An antibody Fv against a bacterial winged helix-turn-helix domain

The site on this bacterial winged helix-turn-helix domain-containing protein posed a problem of mixed chemistry. Basic side chains, an acid, small polar groups and aromatic rings were spread across helices, strands and loops, and a binder had to accommodate them all while replacing the hydrogen bonds they would otherwise make with water. All structures and binding effects described here came from computational prediction, not from experiment.

Target sequence: MTQKENLISYLKNTGRCISGPQAKARFGIQNLSARMSELRKEGFTVVTGKNKSGNTTYEVTQKSQTRFEKSAR

Starting Fv: VH: QVQLVESGGGVAQPGRSLRLSCAASGFTFSYYAMHWVRQAPGKGLEWVAGINASGIDTYYTDSVKGRFTISRDNSRSTLYLDINSLRAEDTAVYYCARFDEDDDGRLHALWGLGTLVTVSS VL: DIQVTQSPSSLSAFVGDRVTITCRASQGVKDFLNWYQQKPGRAPKLLISSASRLQRGVPSRFTASGSGTHFTLTISSLQPEDFATYYCQQEGYNGPWAFGGGTKVDIK

Co-folded model of the target and the binder:
């Protein structure tokens, strides 16, 4: 599985947010914001937030992912 | 003073419904995914349901799908579990829990004290 | 979904004994496995995260290792306060969360 596929699986299955430091440590992802931009272009809803350290966090929602189910046959 | 306090447990008949609530205080509730974990008397822990920080996505163990609904109200810092079509096997202590990984990769677990649901005919 | 299976389900041990508890996952979960301790009437306490990371305030006699599908928790010298039930928990790498069935550790 690619780094992006592993990240999506983790976020979908845990309901957790992810920060840049977490993405680097867990998935080897060096540019999390670029990966999130790619996901938005693919039709995912990516919600940003903050953690207690003030770092930006990202959340990928399952409902935006089901756009393929709506538009696909 | 970081805490989770569950309420809404009690005795109910099979087929009835209950709403459990979990009040969060001492932290910014909207930053965190939240979970319900239950434990039948004398038995092990069972993860029941989870909800992401925004409240958009919900997750359930197979045995409760279609009967339980997890939800949250971030403006009130409150997590809910609506339990419909109660069965005897739903008898358990229900814990509200917050699990969070910090930027250093350390997991932090915060549990409430639990609320008891007893289903008896 | 990924099940996790603990062994043994219970054990009796003397203070000072070395105790080892095993957790097996039905599919690989990398290091996405945690260990909890629970005493009667209390909520569970997180001991180990990410397969081997000792939580702050947990005594160093607790150690854990493993990755993929096979994980262990070891107490190197059992103390009176360690009599409890221990759970492993996979944290959703390839599916929803799941706890193991638990291992009750009794004094004998």

Numbering runs sequentially along each chain rather than by an antibody scheme. Binder residues carry VH or VL, and unprefixed residues belong to the target. In the starting model, VH CDR-H2 lay against Glu59 and Thr61, and the acidic CDR-H3 reached Ser19, Gln22 and Arg26. VL covered Tyr10, Arg16 and Phe27.

1. With VH Tyr31His and VH Asp103Asn, predicted binding weakened sharply. VH Tyr31 in CDR-H1 had rested against Lys50 and Asn51, while VH Asp103 in CDR-H3 had hydrogen-bonded to Ser19, Asn51 and Asn55. The variant had no reliable docking position, so the smaller ring and the lost charge could not be judged separately.

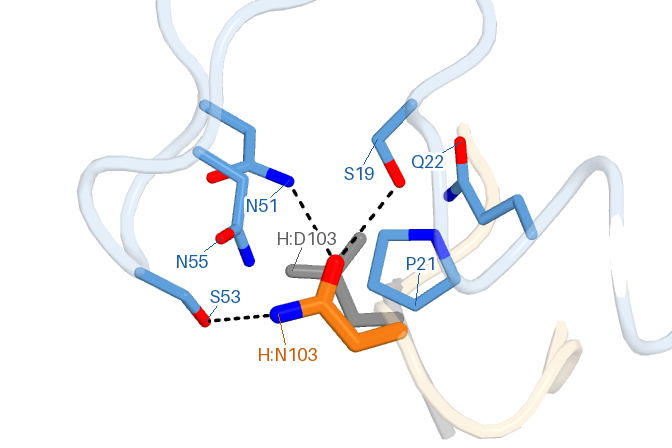
VH Asp103Asn near Ser19, Asn51 and Asn55, with the old side chain gray, the new one orange and target residues blue. Each close-up shows one of several predicted models, with close polar atoms joined by dashes; the text counts only contacts that most of the models share.

2. Relative to the starting design, VH Ala33Pro strengthened the predicted association and became the running best. This CDR-H1 residue had grazed Thr14, Gly15 and Arg16; proline grazed Gly15, Arg16 and Cys17. VL Glu91 gained a backbone hydrogen bond to Arg16. With so little direct contact, proline may have helped by restraining the local backbone while remaining compact.

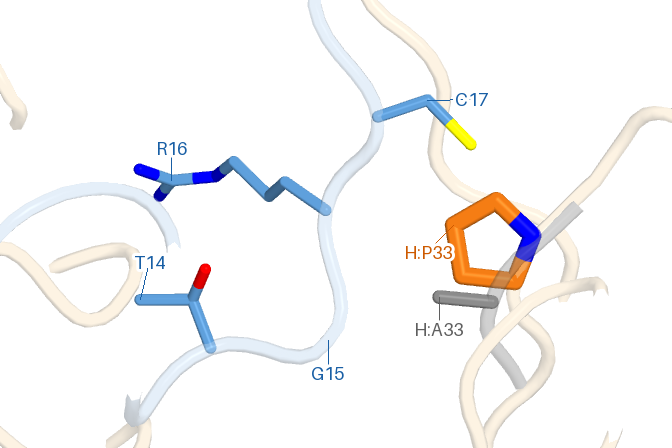
VH Ala33Pro beside Thr14, Gly15, Arg16 and Cys17.

3. When VH Asp103Ser, VL Lys30Thr and VL Gly92Ser were present, the predicted hold on the target loosened greatly. VH Asp103 had supplied a polar network, whereas VL Lys30 had only brushed Asn6, and VL Gly92 had brushed Thr14 and Arg16. No dependable complex emerged to show which change was responsible.

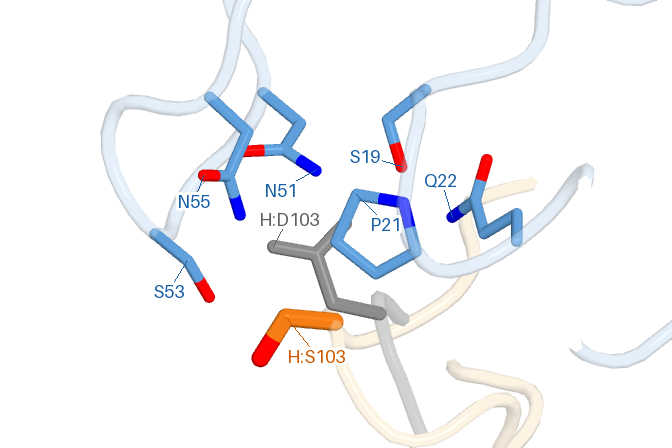
VH Asp103Ser with Ser19, Asn51, Ser53 and Asn55.

4. The VH Tyr31Pro variant was set against the running best, and its predicted binding was far inferior. Tyrosine had lain along Lys50, Asn51 and Lys52, and without it the Fv could not be placed with confidence. Proline lacks a broad aromatic face to cover that stretch, and it may also have distorted CDR-H1.

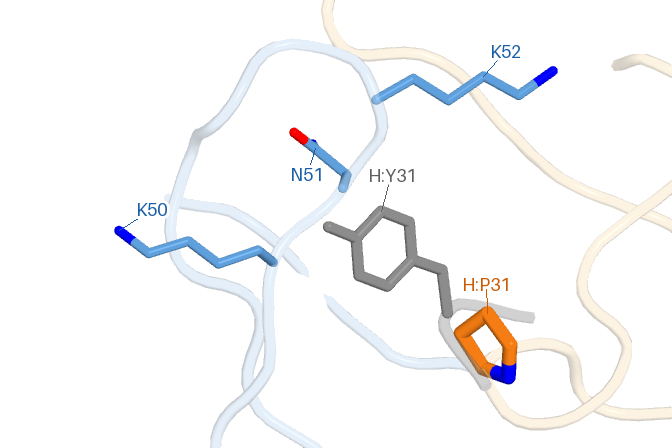
VH Tyr31Pro against Lys50, Asn51 and Lys52.

5. Once VH Pro33Tyr was introduced, the modelled interaction weakened severely. Proline had sat lightly against Gly15, Arg16 and Cys17, but tyrosine gave no trustworthy arrangement. Since both alanine and proline fitted, I would infer that there was too little room for a large ring.

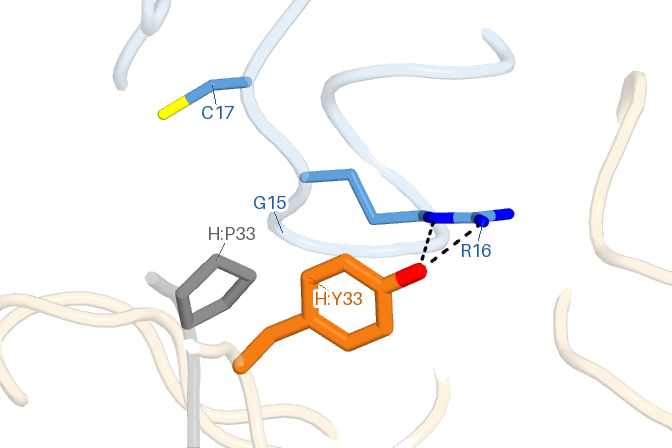
VH Pro33Tyr next to Gly15, Arg16 and Cys17.

6. Under VH Ile56Leu and VL Ser52Thr, the predicted interface became stronger, and both were carried forward. In CDR-H2, VH residue 56 exchanged packing against Thr61 for a light touch on Val47. VL residue 52 made no persistent contact in either form. The gains appeared in CDR-L3: the VL Gly92 backbone bonded to Arg16, VL Tyr93 met Tyr10, and VL Asn94 paired backbones with Ser9. This suggested a reseating of the Fv, attributable to neither change alone.

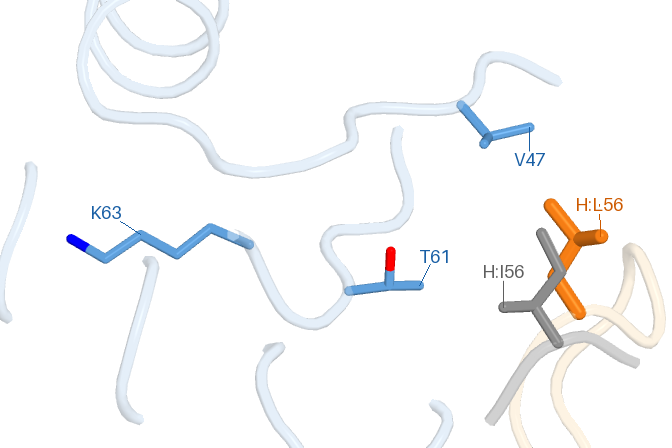
VH Ile56Leu near Val47, Thr61 and Lys63.

7. With VH Ser54Glu, VL Glu91Lys and VL Gly92Gln, predicted binding fell steeply. VH Ser54 had hydrogen-bonded to Glu59, VL Glu91 had formed a salt bridge with Arg16, and the VL Gly92 backbone had bonded to that same arginine. The variant found no credible binding mode. Placing acid beside acid and base beside base was a plausible cause, although the changes were not separated.

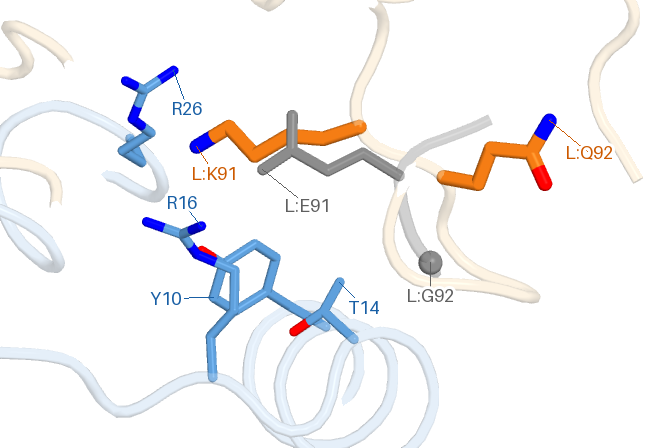
VL Glu91Lys and VL Gly92Gln among Tyr10, Thr14, Arg16 and Arg26.

8. Relative to the running best, VH Leu107Ser strengthened the computed association and was kept. Neither side chain at this CDR-H3 position made lasting contact with the target. VL Phe32 gained packing against Phe27, while VL Tyr93 lost its hydrogen bond to Asn6 and its contact with Tyr10. These shifts did not explain the improvement, which was presumably indirect.

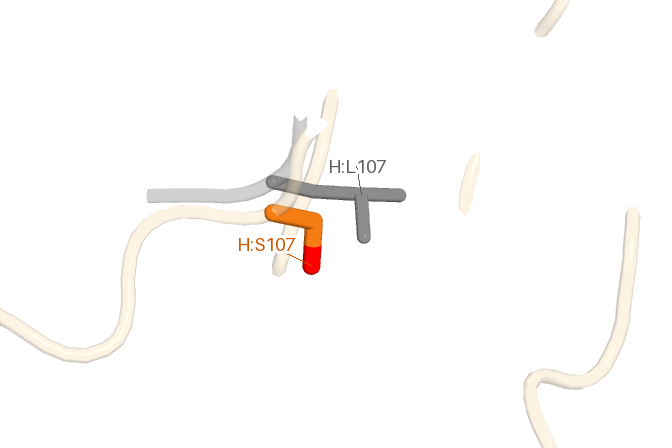
VH Leu107Ser, with no target residue close enough to be drawn.

9. When VL Asn94Asp was present, the predicted hold stayed about the same, and the change was not kept. Aspartate preserved the backbone pairing and packing with Ser9 but lost asparagine's additional hydrogen bond to it. That extra bond apparently contributed little.

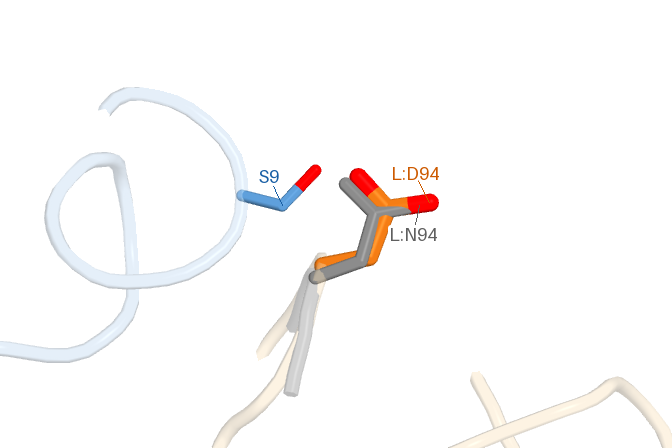
VL Asn94Asp beside Ser9.

10. The variant with VH Tyr31Arg and VH Asp57Asn was compared with the running best, and its predicted binding was inferior. VH Arg31 bonded to the Lys50 backbone and touched Asn51, but gave up tyrosine's packing against both lysines. VH Asn57 stayed against Thr61 but lost the hydrogen bond to the Gln62 backbone. Either loss could have mattered, though the result was consistent with a preference for tyrosine at VH 31.

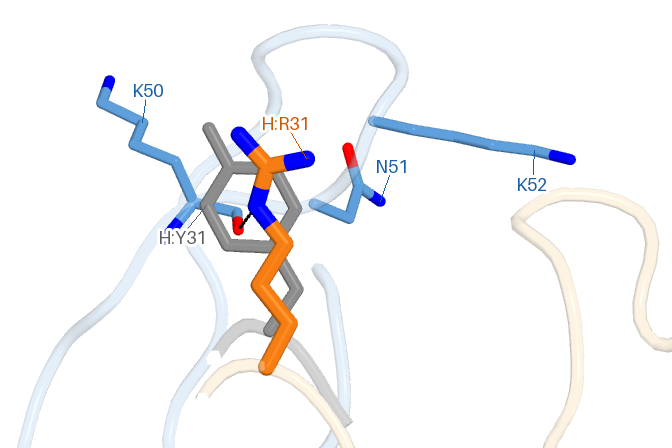
VH Tyr31Arg alongside Lys50, Asn51 and Lys52.

11. Once VH Phe29Leu, VL Lys30Arg and VL Gly95Ile were introduced, the modelled interaction strengthened, and all three entered the running best. VL Arg30 in CDR-L1 kept lysine's hydrogen bond to Asn6, added one to the Arg26 backbone and lay against Phe27. Its flat guanidinium group suits both carbonyls and aromatic rings, making it an appealing but unproven explanation. VH residue 29 remained out of steady contact, and VL Ile95 only skimmed Thr14. VH Glu101 also gained packing against Tyr10 and Gln22.

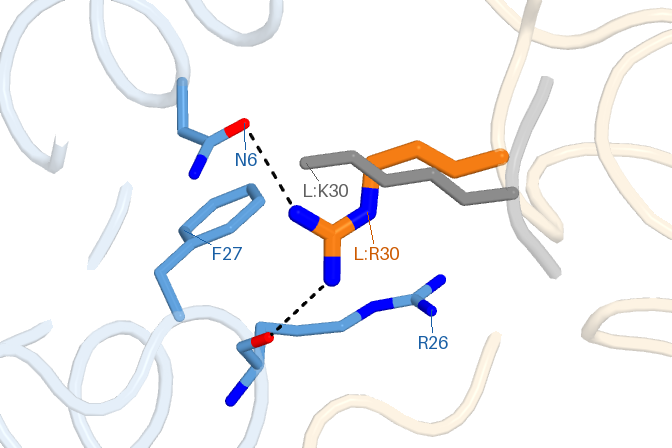
VL Lys30Arg with Asn6, Arg26 and Phe27.

12. Under VL Ile95Leu, the predicted interface became neither stronger nor weaker, so isoleucine stayed. Leucine settled more fully against Thr14, as did VL Trp97. However, the VH Glu101 salt bridge to Arg16 and the VL Arg30 bond to Asn6 disappeared, so local gains may have been offset elsewhere.

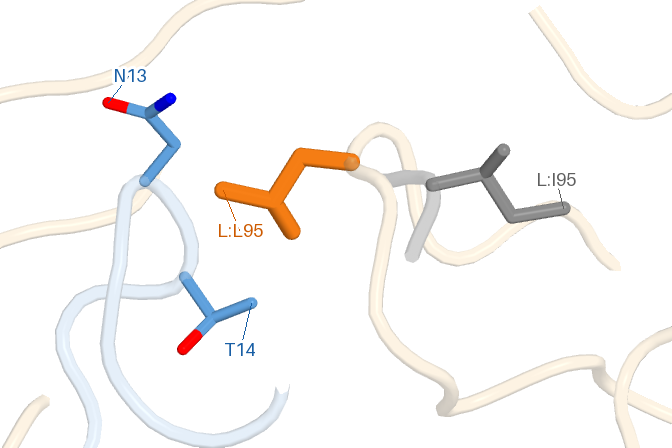
VL Ile95Leu near Asn13 and Thr14, with the old binder laid onto the new pose.

13. With VH Asn52Gln, predicted binding held steady, and asparagine was retained. The longer amide still lay against Gly15 and Glu59 and now reached the Val60 backbone. An added hydrogen bond can bring little when it merely replaces one with water, which may have been the case here.

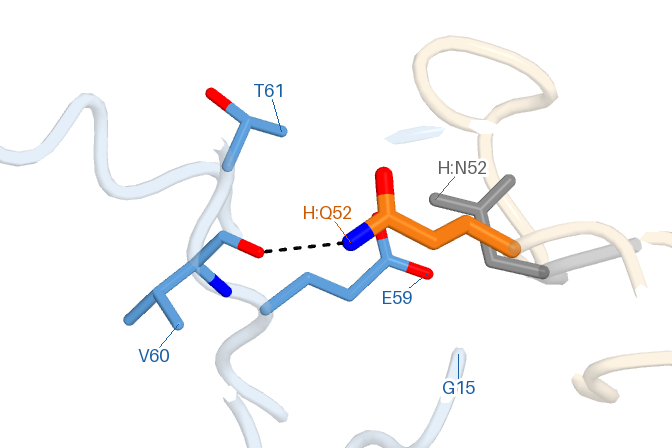
VH Asn52Gln among Gly15, Glu59, Val60 and Thr61.

14. Relative to the running best, VH Glu101Val with VH Asp103Arg did not appreciably alter the predicted association, and neither was adopted. VH Val101 gave up salt bridges to Arg16 and Arg26 but remained against Gln22 and Arg26. VH Arg103 lost aspartate's hydrogen-bond network and made only glancing contacts. VH Ser107 gained a bond to Arg26, while VL Asp31 lost its salt bridge there. The contacts did not explain this tolerance, which cautioned against blaming variants 1 and 3 simply on the loss of VH Asp103.

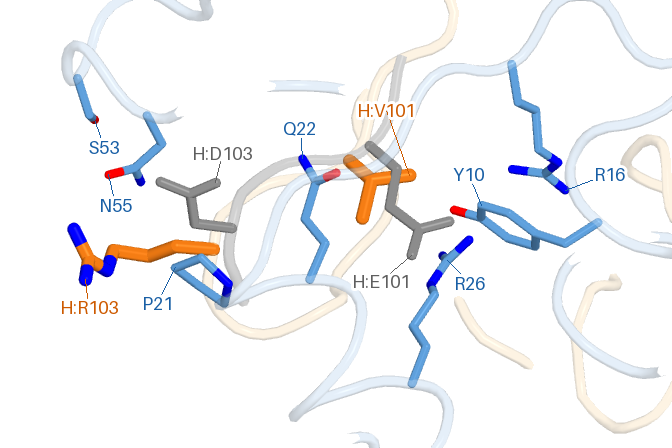
VH Glu101Val and VH Asp103Arg around Arg16, Pro21, Gln22 and Arg26.

15. When VH Ser54Asp was present, the predicted hold loosened drastically. Serine had bonded to Glu59 through both backbone and side chain, whereas aspartate brought a like charge close to it and paired with Arg67 instead. VH Asn52 and VH Ala53 also lost Glu59, and VH Asp57 left Thr61. Replacing a small hydrogen-bond donor with an acid seemed to have dislodged CDR-H2.

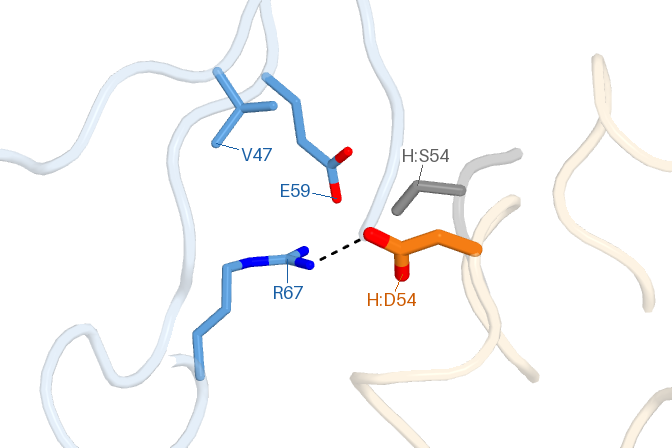
VH Ser54Asp with Val47, Glu59 and Arg67.

16. The VL Asn94Val variant was set against the running best, and its predicted binding was indistinguishable, so asparagine remained. The backbone hydrogen bond to Ser9 survived. As with aspartate earlier, this position appeared to work through its main chain.

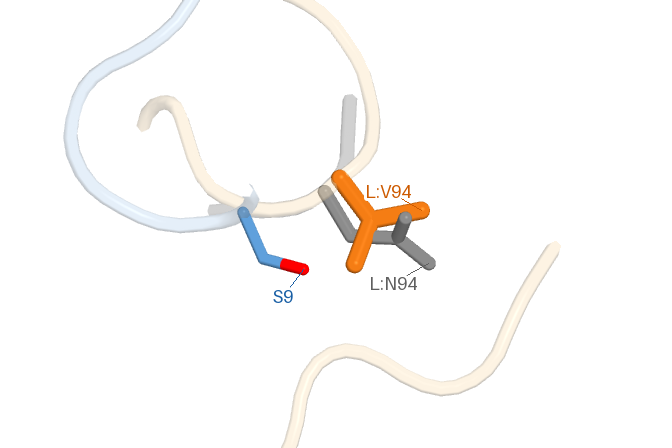
VL Asn94Val next to Ser9.

17. Once VL Trp97Glu was introduced, the modelled interaction weakened. This CDR-L3 tryptophan had hydrogen-bonded to the Thr14 backbone and lain against Arg16. Glutamate made no sustained contact, despite the nearby positive charge, and VH Glu101 lost its contacts with Tyr10. The indole's reach, flat face and NH donor probably mattered more than complementary charge.

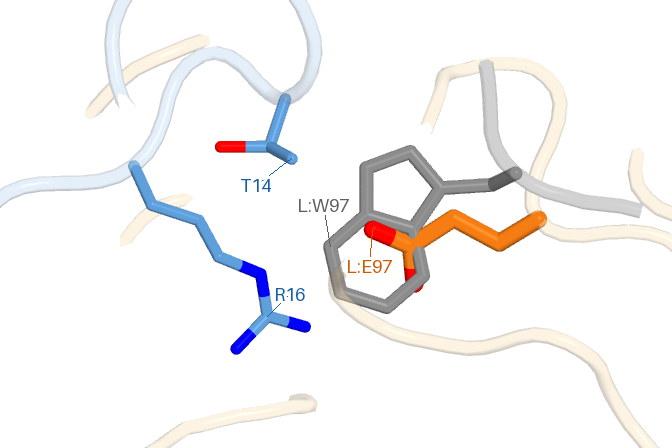
VL Trp97Glu near Thr14 and Arg16.

18. Under VH Ser54Asn, VH Asp57Phe and VL Asp31Glu, the predicted interface became much weaker. VH Asn54 lost the bonds to Glu59 and merely brushed Val47, and the VH Ala53 backbone also let go of Glu59. VH Phe57 covered Val47 and Thr61, while VL Glu31 preserved the salt bridge to Arg26. No change was isolated, but asparagine is neutral, which hinted that serine's size and geometry counted as well as its lack of charge.

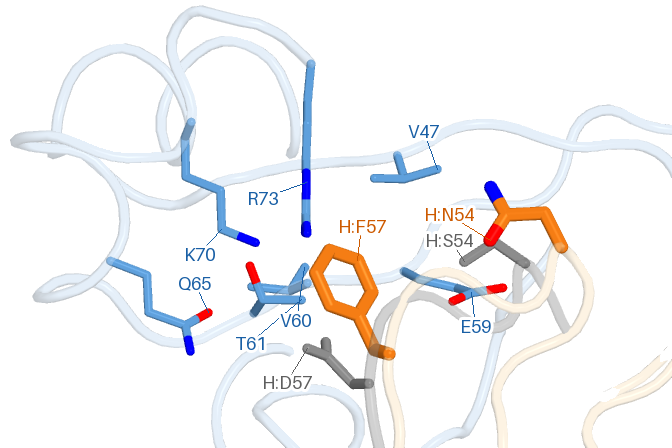
VH Asp57Phe and VH Ser54Asn near Val47, Glu59, Val60 and Thr61.

The best design overall was variant 11, predicted to bind far better than the starting Fv and with a confidently modelled interface. It carried VH Phe29Leu, VH Ala33Pro, VH Ile56Leu and VH Leu107Ser, together with VL Lys30Arg, VL Ser52Thr and VL Gly95Ile.

Final Fv: VH: QVQLVESGGGVAQPGRSLRLSCAASGFTLSYYPMHWVRQAPGKGLEWVAGINASGLDTYYTDSVKGRFTISRDNSRSTLYLDINSLRAEDTAVYYCARFDEDDDGRSHALWGLGTLVTVSS VL: DIQVTQSPSSLSAFVGDRVTITCRASQGVRDFLNWYQQKPGRAPKLLISSATRLQRGVPSRFTASGSGTHFTLTISSLQPEDFATYYCQQEGYNIPWAFGGGTKVDIK

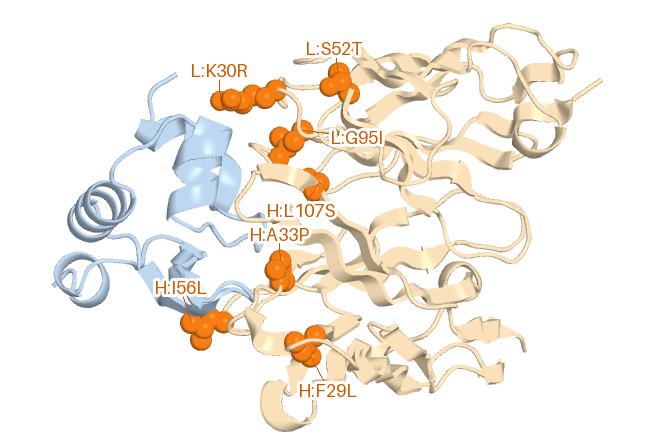
The whole final complex, with the target pale blue, the binder pale orange and side chains that differ from the start as orange spheres.

The predictions favored a small hydroxyl at VH 54, sharing Glu59 with the neighboring backbone, and a compact residue, best proline, at VH 33. They favored tyrosine at VH 31 over Lys50 to Lys52, and tryptophan at VL 97 against Thr14 and Arg16. Serine at VH 107 helped without steady contact. With less direct evidence, they supported arginine at VL 30, aromatics at VL 32 and VL 93 against Tyr10 and Phe27, and acids at VL 31 and VL 91 facing Arg26 and Arg16.

VH Glu101 and VH Asp103 made extensive polar contacts yet could be replaced together, and VH 52, VL 94 and VL 95 tolerated the alternatives tried. The models argued against an acid facing Glu59, bulk at VH 33 and removal of the rings at VH 31 or VL 97, and they did not reward an extra contact for its own sake.